Redesigning a minibinder for a cyanobacterial nucleotidyltransferase domain, one variant at a time

The target is a polymerase nucleotidyl transferase domain-containing protein from Cyanobacteriota, possibly one domain of a longer chain. Enzymes of this family transfer nucleotides onto other molecules. Nothing here is measured: structures and outcomes alike are computed, so read every effect on binding as a prediction from modelled structures.

Target sequence: MPPSLHKGGHKVHTPHTEQIRSDLVSAAPPSSIRERLAALRPDVLELAHRHGASNLRVYGSIATGLEHESSDLDLLVDLSPEHSLLGVISLRQDLEDLLGCSVDVTEETSLHPLIRDEILGQAVVL

The binder is a 73-residue minibinder built mostly of strands.

Starting design: MSRIVYVLATLTYPSRKRERTETGIAKAEVDENDNIIRFIINGVFPIEYDEEKGPVIKRGYRIIKVDRYRILN

In the model, the binder lies against a target helix running from L85 to D97, and reaches nearby loops around S70 to D72 and G100 to S102. One part of the contact is greasy: binder residues L11, F39, I41 and I57 sit against target L85, L86 and I89. The rest is polar and charged. Binder K17 and R18 pair with target D72, R20 with D104, R59 with D94, and R62 with D97, while binder E22 pairs with target R92. Each variant below is made on the running best, which at first is this starting design.

1. Indicate whether R to Q at position 20 together with T to R at position 23 raises, lowers or preserves binding to the target. Both positions are on the binder's second strand. R20 forms a salt bridge with target D104 and lies against target R92, a like charge; T23 only grazes target L85. Result: the pair is predicted to lower it, and the running best stays. Neither new side chain settles into a trustworthy position, so no new contacts can be read. Glutamine carries no charge to pair with D104, which may contribute, but the two substitutions are not separated.

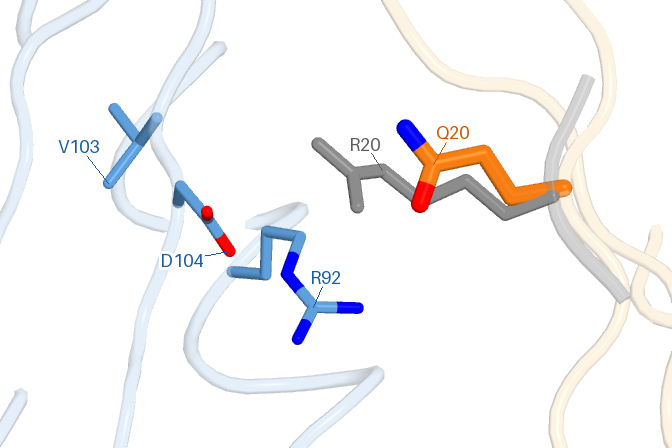
R to Q at position 20, near target residues R92, V103 and D104; the old side chain is gray, the new one orange and the target's residues blue. Throughout, dashed lines are the polar contacts of just the one model drawn; the discussion ignores those that don't recur across predictions.

2. Do E to L at position 22 and R to D at position 62, made together, reduce binding to the target? E22, on strand two, pairs with target R92 and rests on L85. R62, on strand seven, pairs with target D97 and lies along Q93. Result: yes, a reduction is predicted, and the variant is dropped. The model gives no reliable placement for either new residue. Both substitutions remove a charge that had an opposite partner, and D62 would put a negative charge near D97. That is a plausible cause, though the blame cannot be divided.

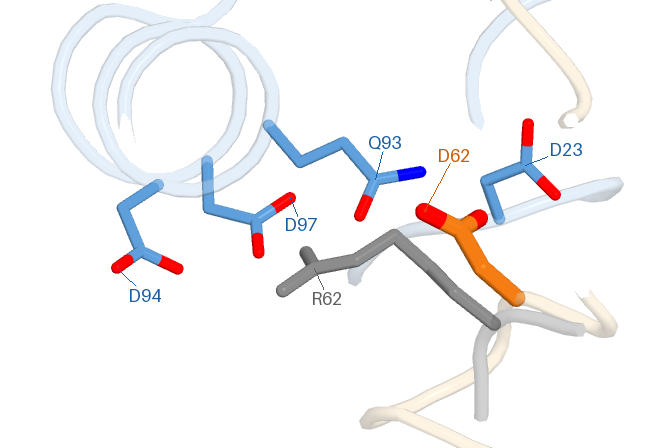
R to D at position 62, with the variant laid onto the earlier design's pose, near target residues Q93, D94 and D97.

3. Is the variant with L to E at position 11 a weaker or stronger partner for the target? L11 is on the first strand, packed against target L85, L86 and I89 in the greasy part of the interface. Result: weaker, by prediction, so the running best is unchanged. The new side chain has no dependable pose. The likely reason is simple: glutamate is charged, and this pocket of leucines and isoleucine offers it nothing to pair with.

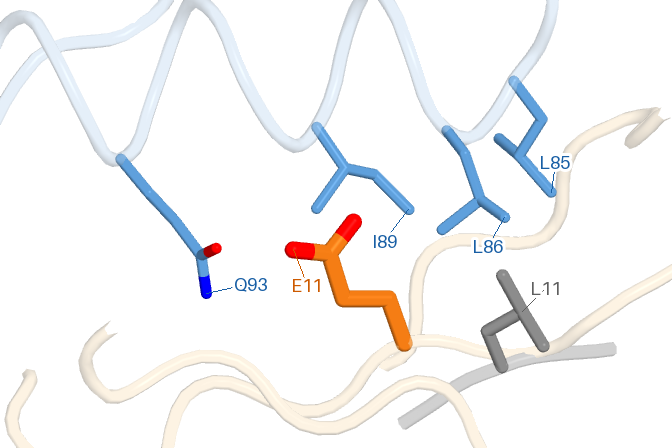
L to E at position 11, with the variant laid onto the earlier design's pose, near target residues L85, L86 and I89.

4. Would N to D at position 42 likely compromise the hold of the binder on the target? N42 sits in a loop at the margin, where its side chain hydrogen-bonds to the backbone of target R50. Result: unlikely; the predicted hold stays about the same, and the variant is not carried forward. D42 makes only light contact with target R50 and H51. Elsewhere, binder F45 now packs against L86, while I25 loses its backbone hydrogen bond to L85. The N42 hydrogen bond is probably not one the interface depends on.

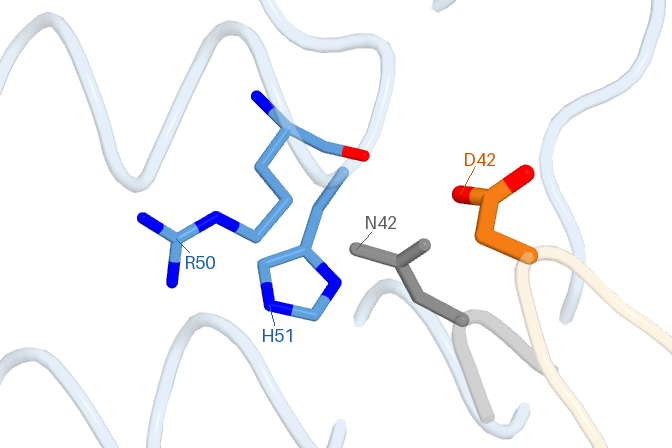
N to D at position 42, near target residues R50 and H51.

5. I was wondering whether you might tell me if changing I to Y at position 25 and R to W at position 59 makes this a weaker binder of the target. I25, on strand two, shares a backbone-to-backbone hydrogen bond with target L85. R59, on strand six, hydrogen-bonds to S90 and Q93 and forms a salt bridge with D94. Result: yes, a weaker binder is predicted, and the running best stands. Neither new side chain is placed with confidence. Tryptophan cannot replace arginine's charge beside D94, a likely part of the loss, but the bulky tyrosine may also matter.

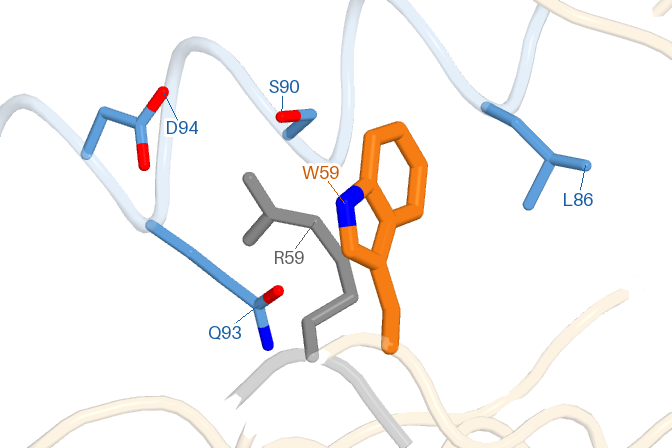
R to W at position 59, near target residues L86, S90, Q93 and D94.

6. How should the variant with Y to K at position 13 be ranked against the running best in binding the target? Y13, on strand one, packs against target I89 and Q93 and hydrogen-bonds to R92. Result: below it, according to the prediction, so the substitution is not kept. K13 has no clear resting place in the model. Lysine lacks the aromatic ring, and its positive charge would sit near that of target R92, which probably explains the drop.

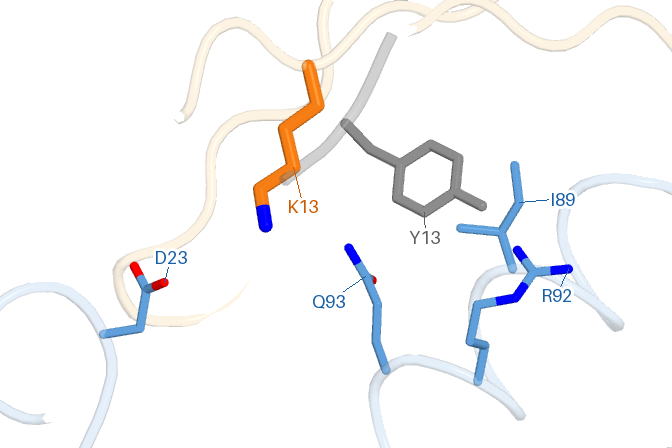
Y to K at position 13, with the variant laid onto the earlier design's pose, near target residues I89, R92 and Q93.

7. Indicate whether Y to W at position 61 raises, lowers or preserves binding to the target. Y61 is a loop residue whose side chain hydrogen-bonds to target D97. Result: binding is predicted to be preserved, and the running best stays as it is. W61 keeps no lasting contact with the target, while binder F45 now packs on L86. The tyrosine's hydrogen bond may be worth little, or the F45 contact may make up for it; the model does not say which.

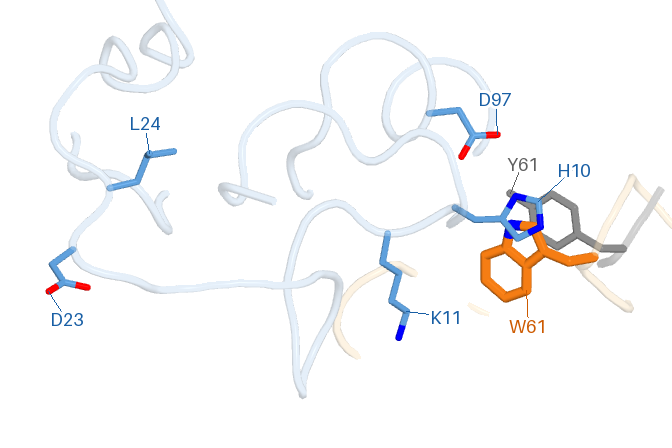
Y to W at position 61, near target residues H10, K11, D23, L24 and D97.

8. Does L to M at position 11 reduce binding to the target? This returns to the first-strand leucine that packs against target L85, L86 and I89. Result: no, it is predicted to increase it, and this variant becomes the running best. M11 still packs on L85 and I89 but gives up L86. Binder F45 now covers L86, and binder I64 reaches I89. Methionine is also greasy but more flexible, so it may fit the pocket while leaving room for these neighbours.

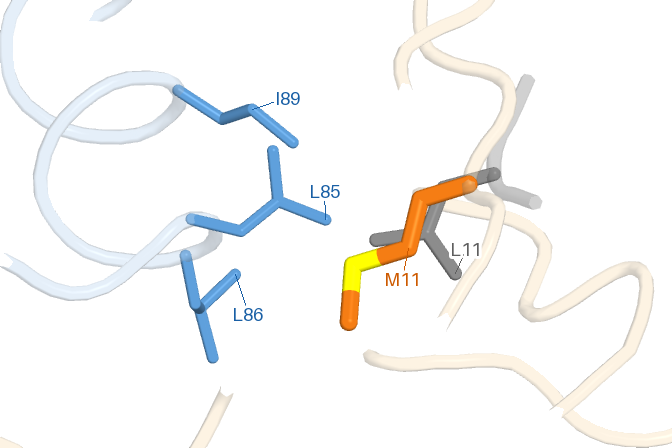
L to M at position 11, near target residues L85, L86 and I89.

9. Is the variant with R to A at position 59 a weaker or stronger partner for the target? R59 is the strand-six arginine that hydrogen-bonds to target S90 and Q93 and pairs with D94. Result: weaker, the prediction says, so M11 remains the only change carried forward. The model does not place A59 with any certainty. Alanine is small and uncharged, and can replace neither the hydrogen bonds nor the salt bridge.

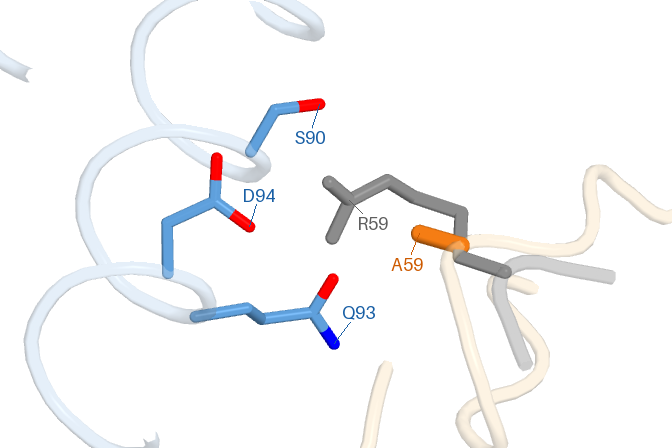
R to A at position 59, near target residues S90, Q93 and D94.

10. Would K to A at position 27 likely compromise the hold of the binder on the target? K27 lies on strand two, at the edge of the interface, with only a glancing contact to target S84. Result: unlikely; the hold is predicted to stay about the same, and the running best does not change. A27 has the same faint contact with S84. A side chain that does so little at the interface can probably be trimmed at little cost.

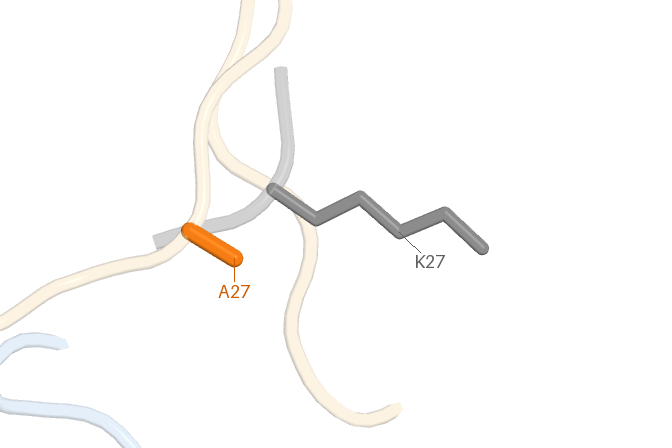
K to A at position 27, with no target residue close enough to be drawn.

11. I was wondering whether you might tell me if K to Q at position 17 makes this binder a weaker binder of the target. K17 is in a loop, where its side chain hydrogen-bonds to the backbone of target S70, pairs with D72 and packs on S102. Result: yes, weaker by prediction, and the lysine stays. Q17 only skims S70 and S102, though binder I64 gains packing on Q93. Glutamine is polar but uncharged, so the lost salt bridge with D72 is the likely cause.

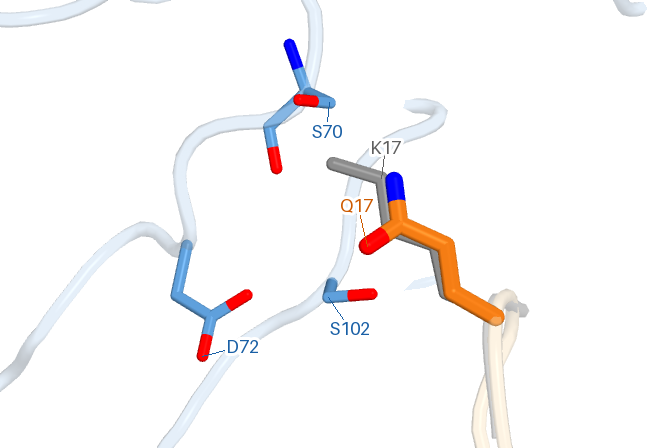
K to Q at position 17, with the old binder laid onto the new pose, near target residues S70, D72 and S102.

12. How should the variant carrying both Y to F at position 13 and I to G at position 25 be ranked against the running best in binding the target? Y13 packs on target I89 and Q93 and hydrogen-bonds to R92; I25 bonds backbone to backbone with L85. Result: below it, the prediction suggests, and neither substitution is kept. Neither new residue has a pose worth reading. Phenylalanine keeps the ring but lacks the hydroxyl that can hydrogen-bond, while glycine removes a whole side chain. Either could be responsible.

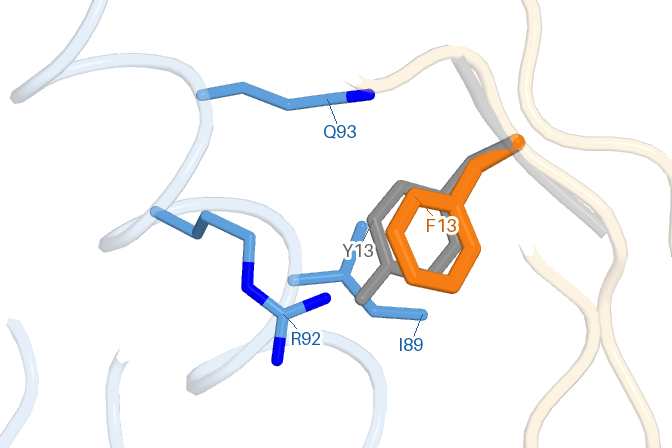
Y to F at position 13, near target residues I89, R92 and Q93.

13. Indicate whether R to M at position 59 raises, lowers or preserves binding to the target. The arginine here hydrogen-bonds to target S90 and Q93 and pairs with D94. Result: it is predicted to lower binding, so R59 stays. This time the new side chain is placed: M59 packs on L86 and S90. Binder M11 also gains L86, R18 a hydrogen bond to S102, and R20 packing on R92, while F45 loses L86. These gains do not appear to pay for the missing charge beside D94.

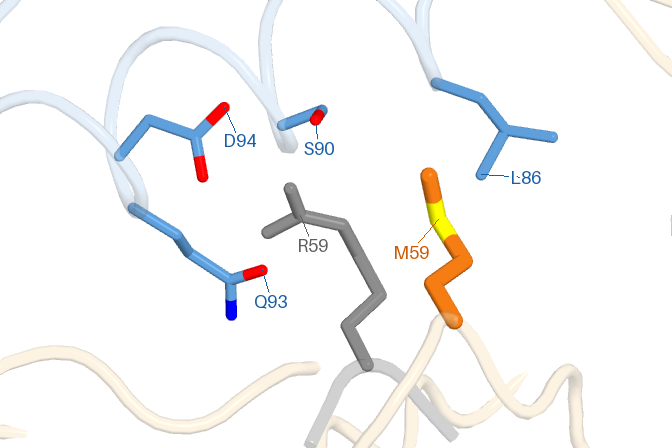
R to M at position 59, near target residues L86, S90, Q93 and D94.

14. Does R to Y at position 62 reduce binding to the target? In the running best, R62 on strand seven packs on target Q93 and forms salt bridges with both E96 and D97. Result: no, an increase is predicted, and Y62 joins M11 in the running best. The tyrosine side chain hydrogen-bonds to D97 and to the backbone of Q93, and packs on both residues. It gives up the salt bridges, but its ring and hydroxyl let it pack and hydrogen-bond at once, which may suit this spot better.

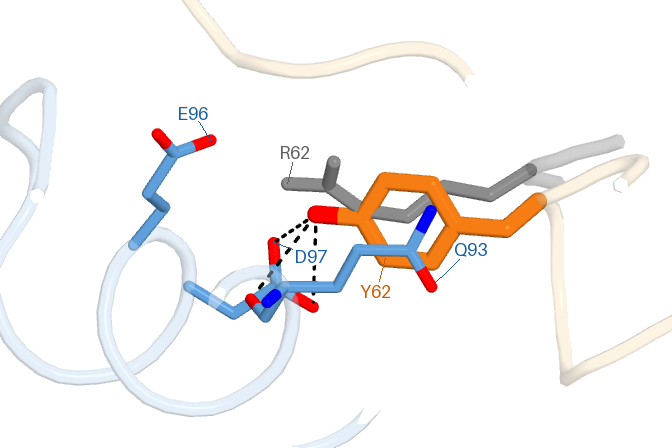
R to Y at position 62, near target residues Q93, E96 and D97.

15. Is the variant with R to E at position 16 a weaker or stronger partner for the target? R16 is a loop residue. Its backbone hydrogen-bonds to target E96, its side chain hydrogen-bonds to the backbone of G100, and it packs on E96, G100, C101 and S102. Result: weaker, as predicted by the model, and the arginine is retained. E16 keeps the backbone bond and the packing on E96, C101 and S102, but loses G100. It also sets a negative charge close to E96, the probable source of the trouble.

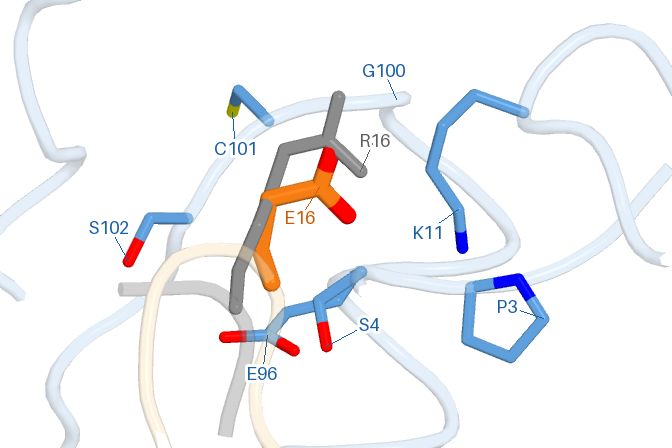
R to E at position 16, near target residues E96, G100, C101 and S102.

16. Would I to S at position 41 with P to L at position 55 likely compromise the hold of the binder on the target? I41, in a loop, packs on target S84, L86 and G87. P55, on strand six, has no steady contact with the target. Result: unlikely; the hold is predicted to tighten, and both substitutions enter the running best. S41 hydrogen-bonds to S84 and still packs on L86, while L55 remains without a steady contact. F39 loses L86, and N42 its bond to R50. The small polar serine may suit S84, but L55 could also contribute.

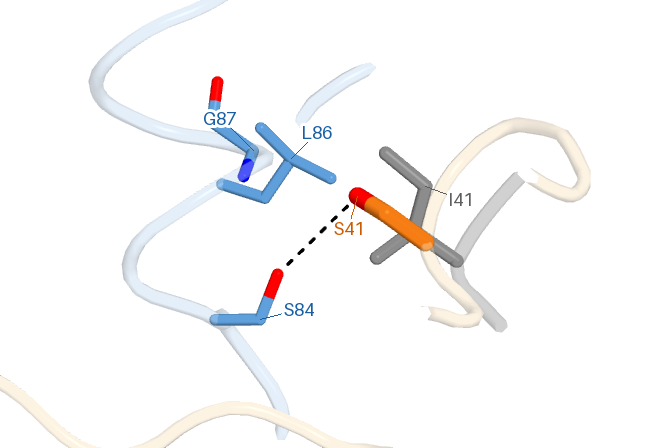
I to S at position 41, near target residues S84, L86 and G87.

17. I was wondering whether you might tell me if I to V at position 25 makes this binder a weaker binder of the target. I25, on strand two, meets target L85 through a backbone-to-backbone hydrogen bond. Result: not weaker, just about equivalent by prediction, so isoleucine stays. V25 makes the same backbone bond. Valine is only slightly smaller and equally greasy, so little would be expected to change.

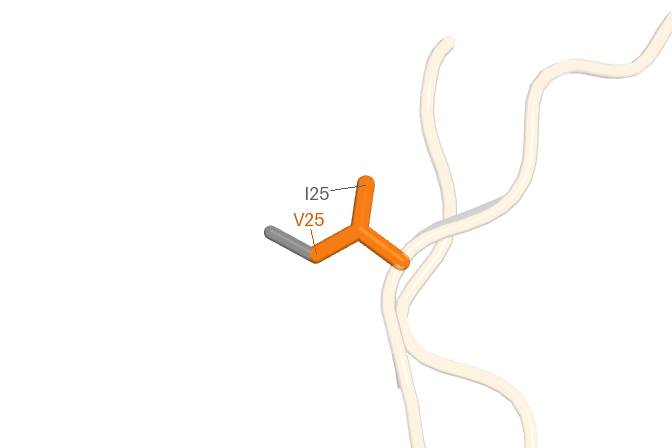
I to V at position 25, with no target residue close enough to be drawn.

The overall best is therefore the variant from trial 16, with M11, S41, L55 and Y62. Its predicted advantage over the starting design is large, and its modelled interface is confident. Whether it binds in reality is unknown.

Final design: MSRIVYVLATMTYPSRKRERTETGIAKAEVDENDNIIRFISNGVFPIEYDEEKGLVIKRGYYIIKVDRYRILN

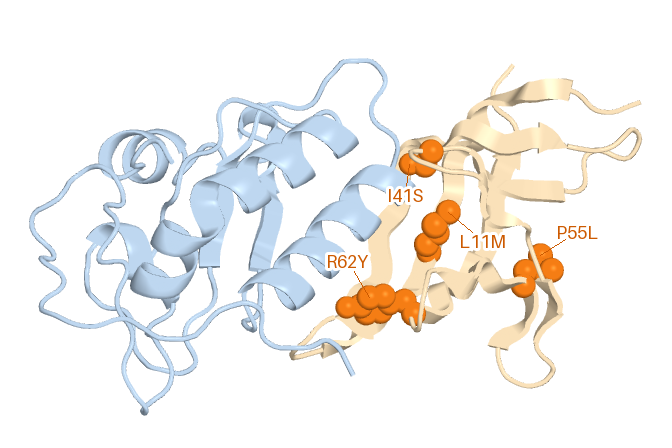
The whole final complex, target pale blue and binder pale orange, with the side chains that differ from the starting design as orange spheres.

What does this target want from a binder? The predictions favor a greasy side chain at position 11, against L85 and I89: methionine ranks above leucine, and glutamate below it. They favor positive charge where the target is acidic. Arginine at 59, facing D94 as well as S90 and Q93, outranks alanine and methionine when each is tried alone. Lysine at 17, beside D72, outranks glutamine, and arginine at 16, beside E96, outranks glutamate.

Position 62 shows that charge is not always the best answer near an acid, since tyrosine outranks arginine there. Tyrosine at 13 is preferred to lysine; the phenylalanine result is clouded by a second substitution. Serine at 41 looks promising, but it arrived together with L55. Keeping R20 and E22 seems prudent, though changes there were tried only in pairs.

Positions 27, 42 and 61 tolerate the single substitutions tried, as does 25 with valine. The predictions advise against putting a negative charge near E96 or in the greasy pocket, and against giving up the positive charges that face D72 and D94.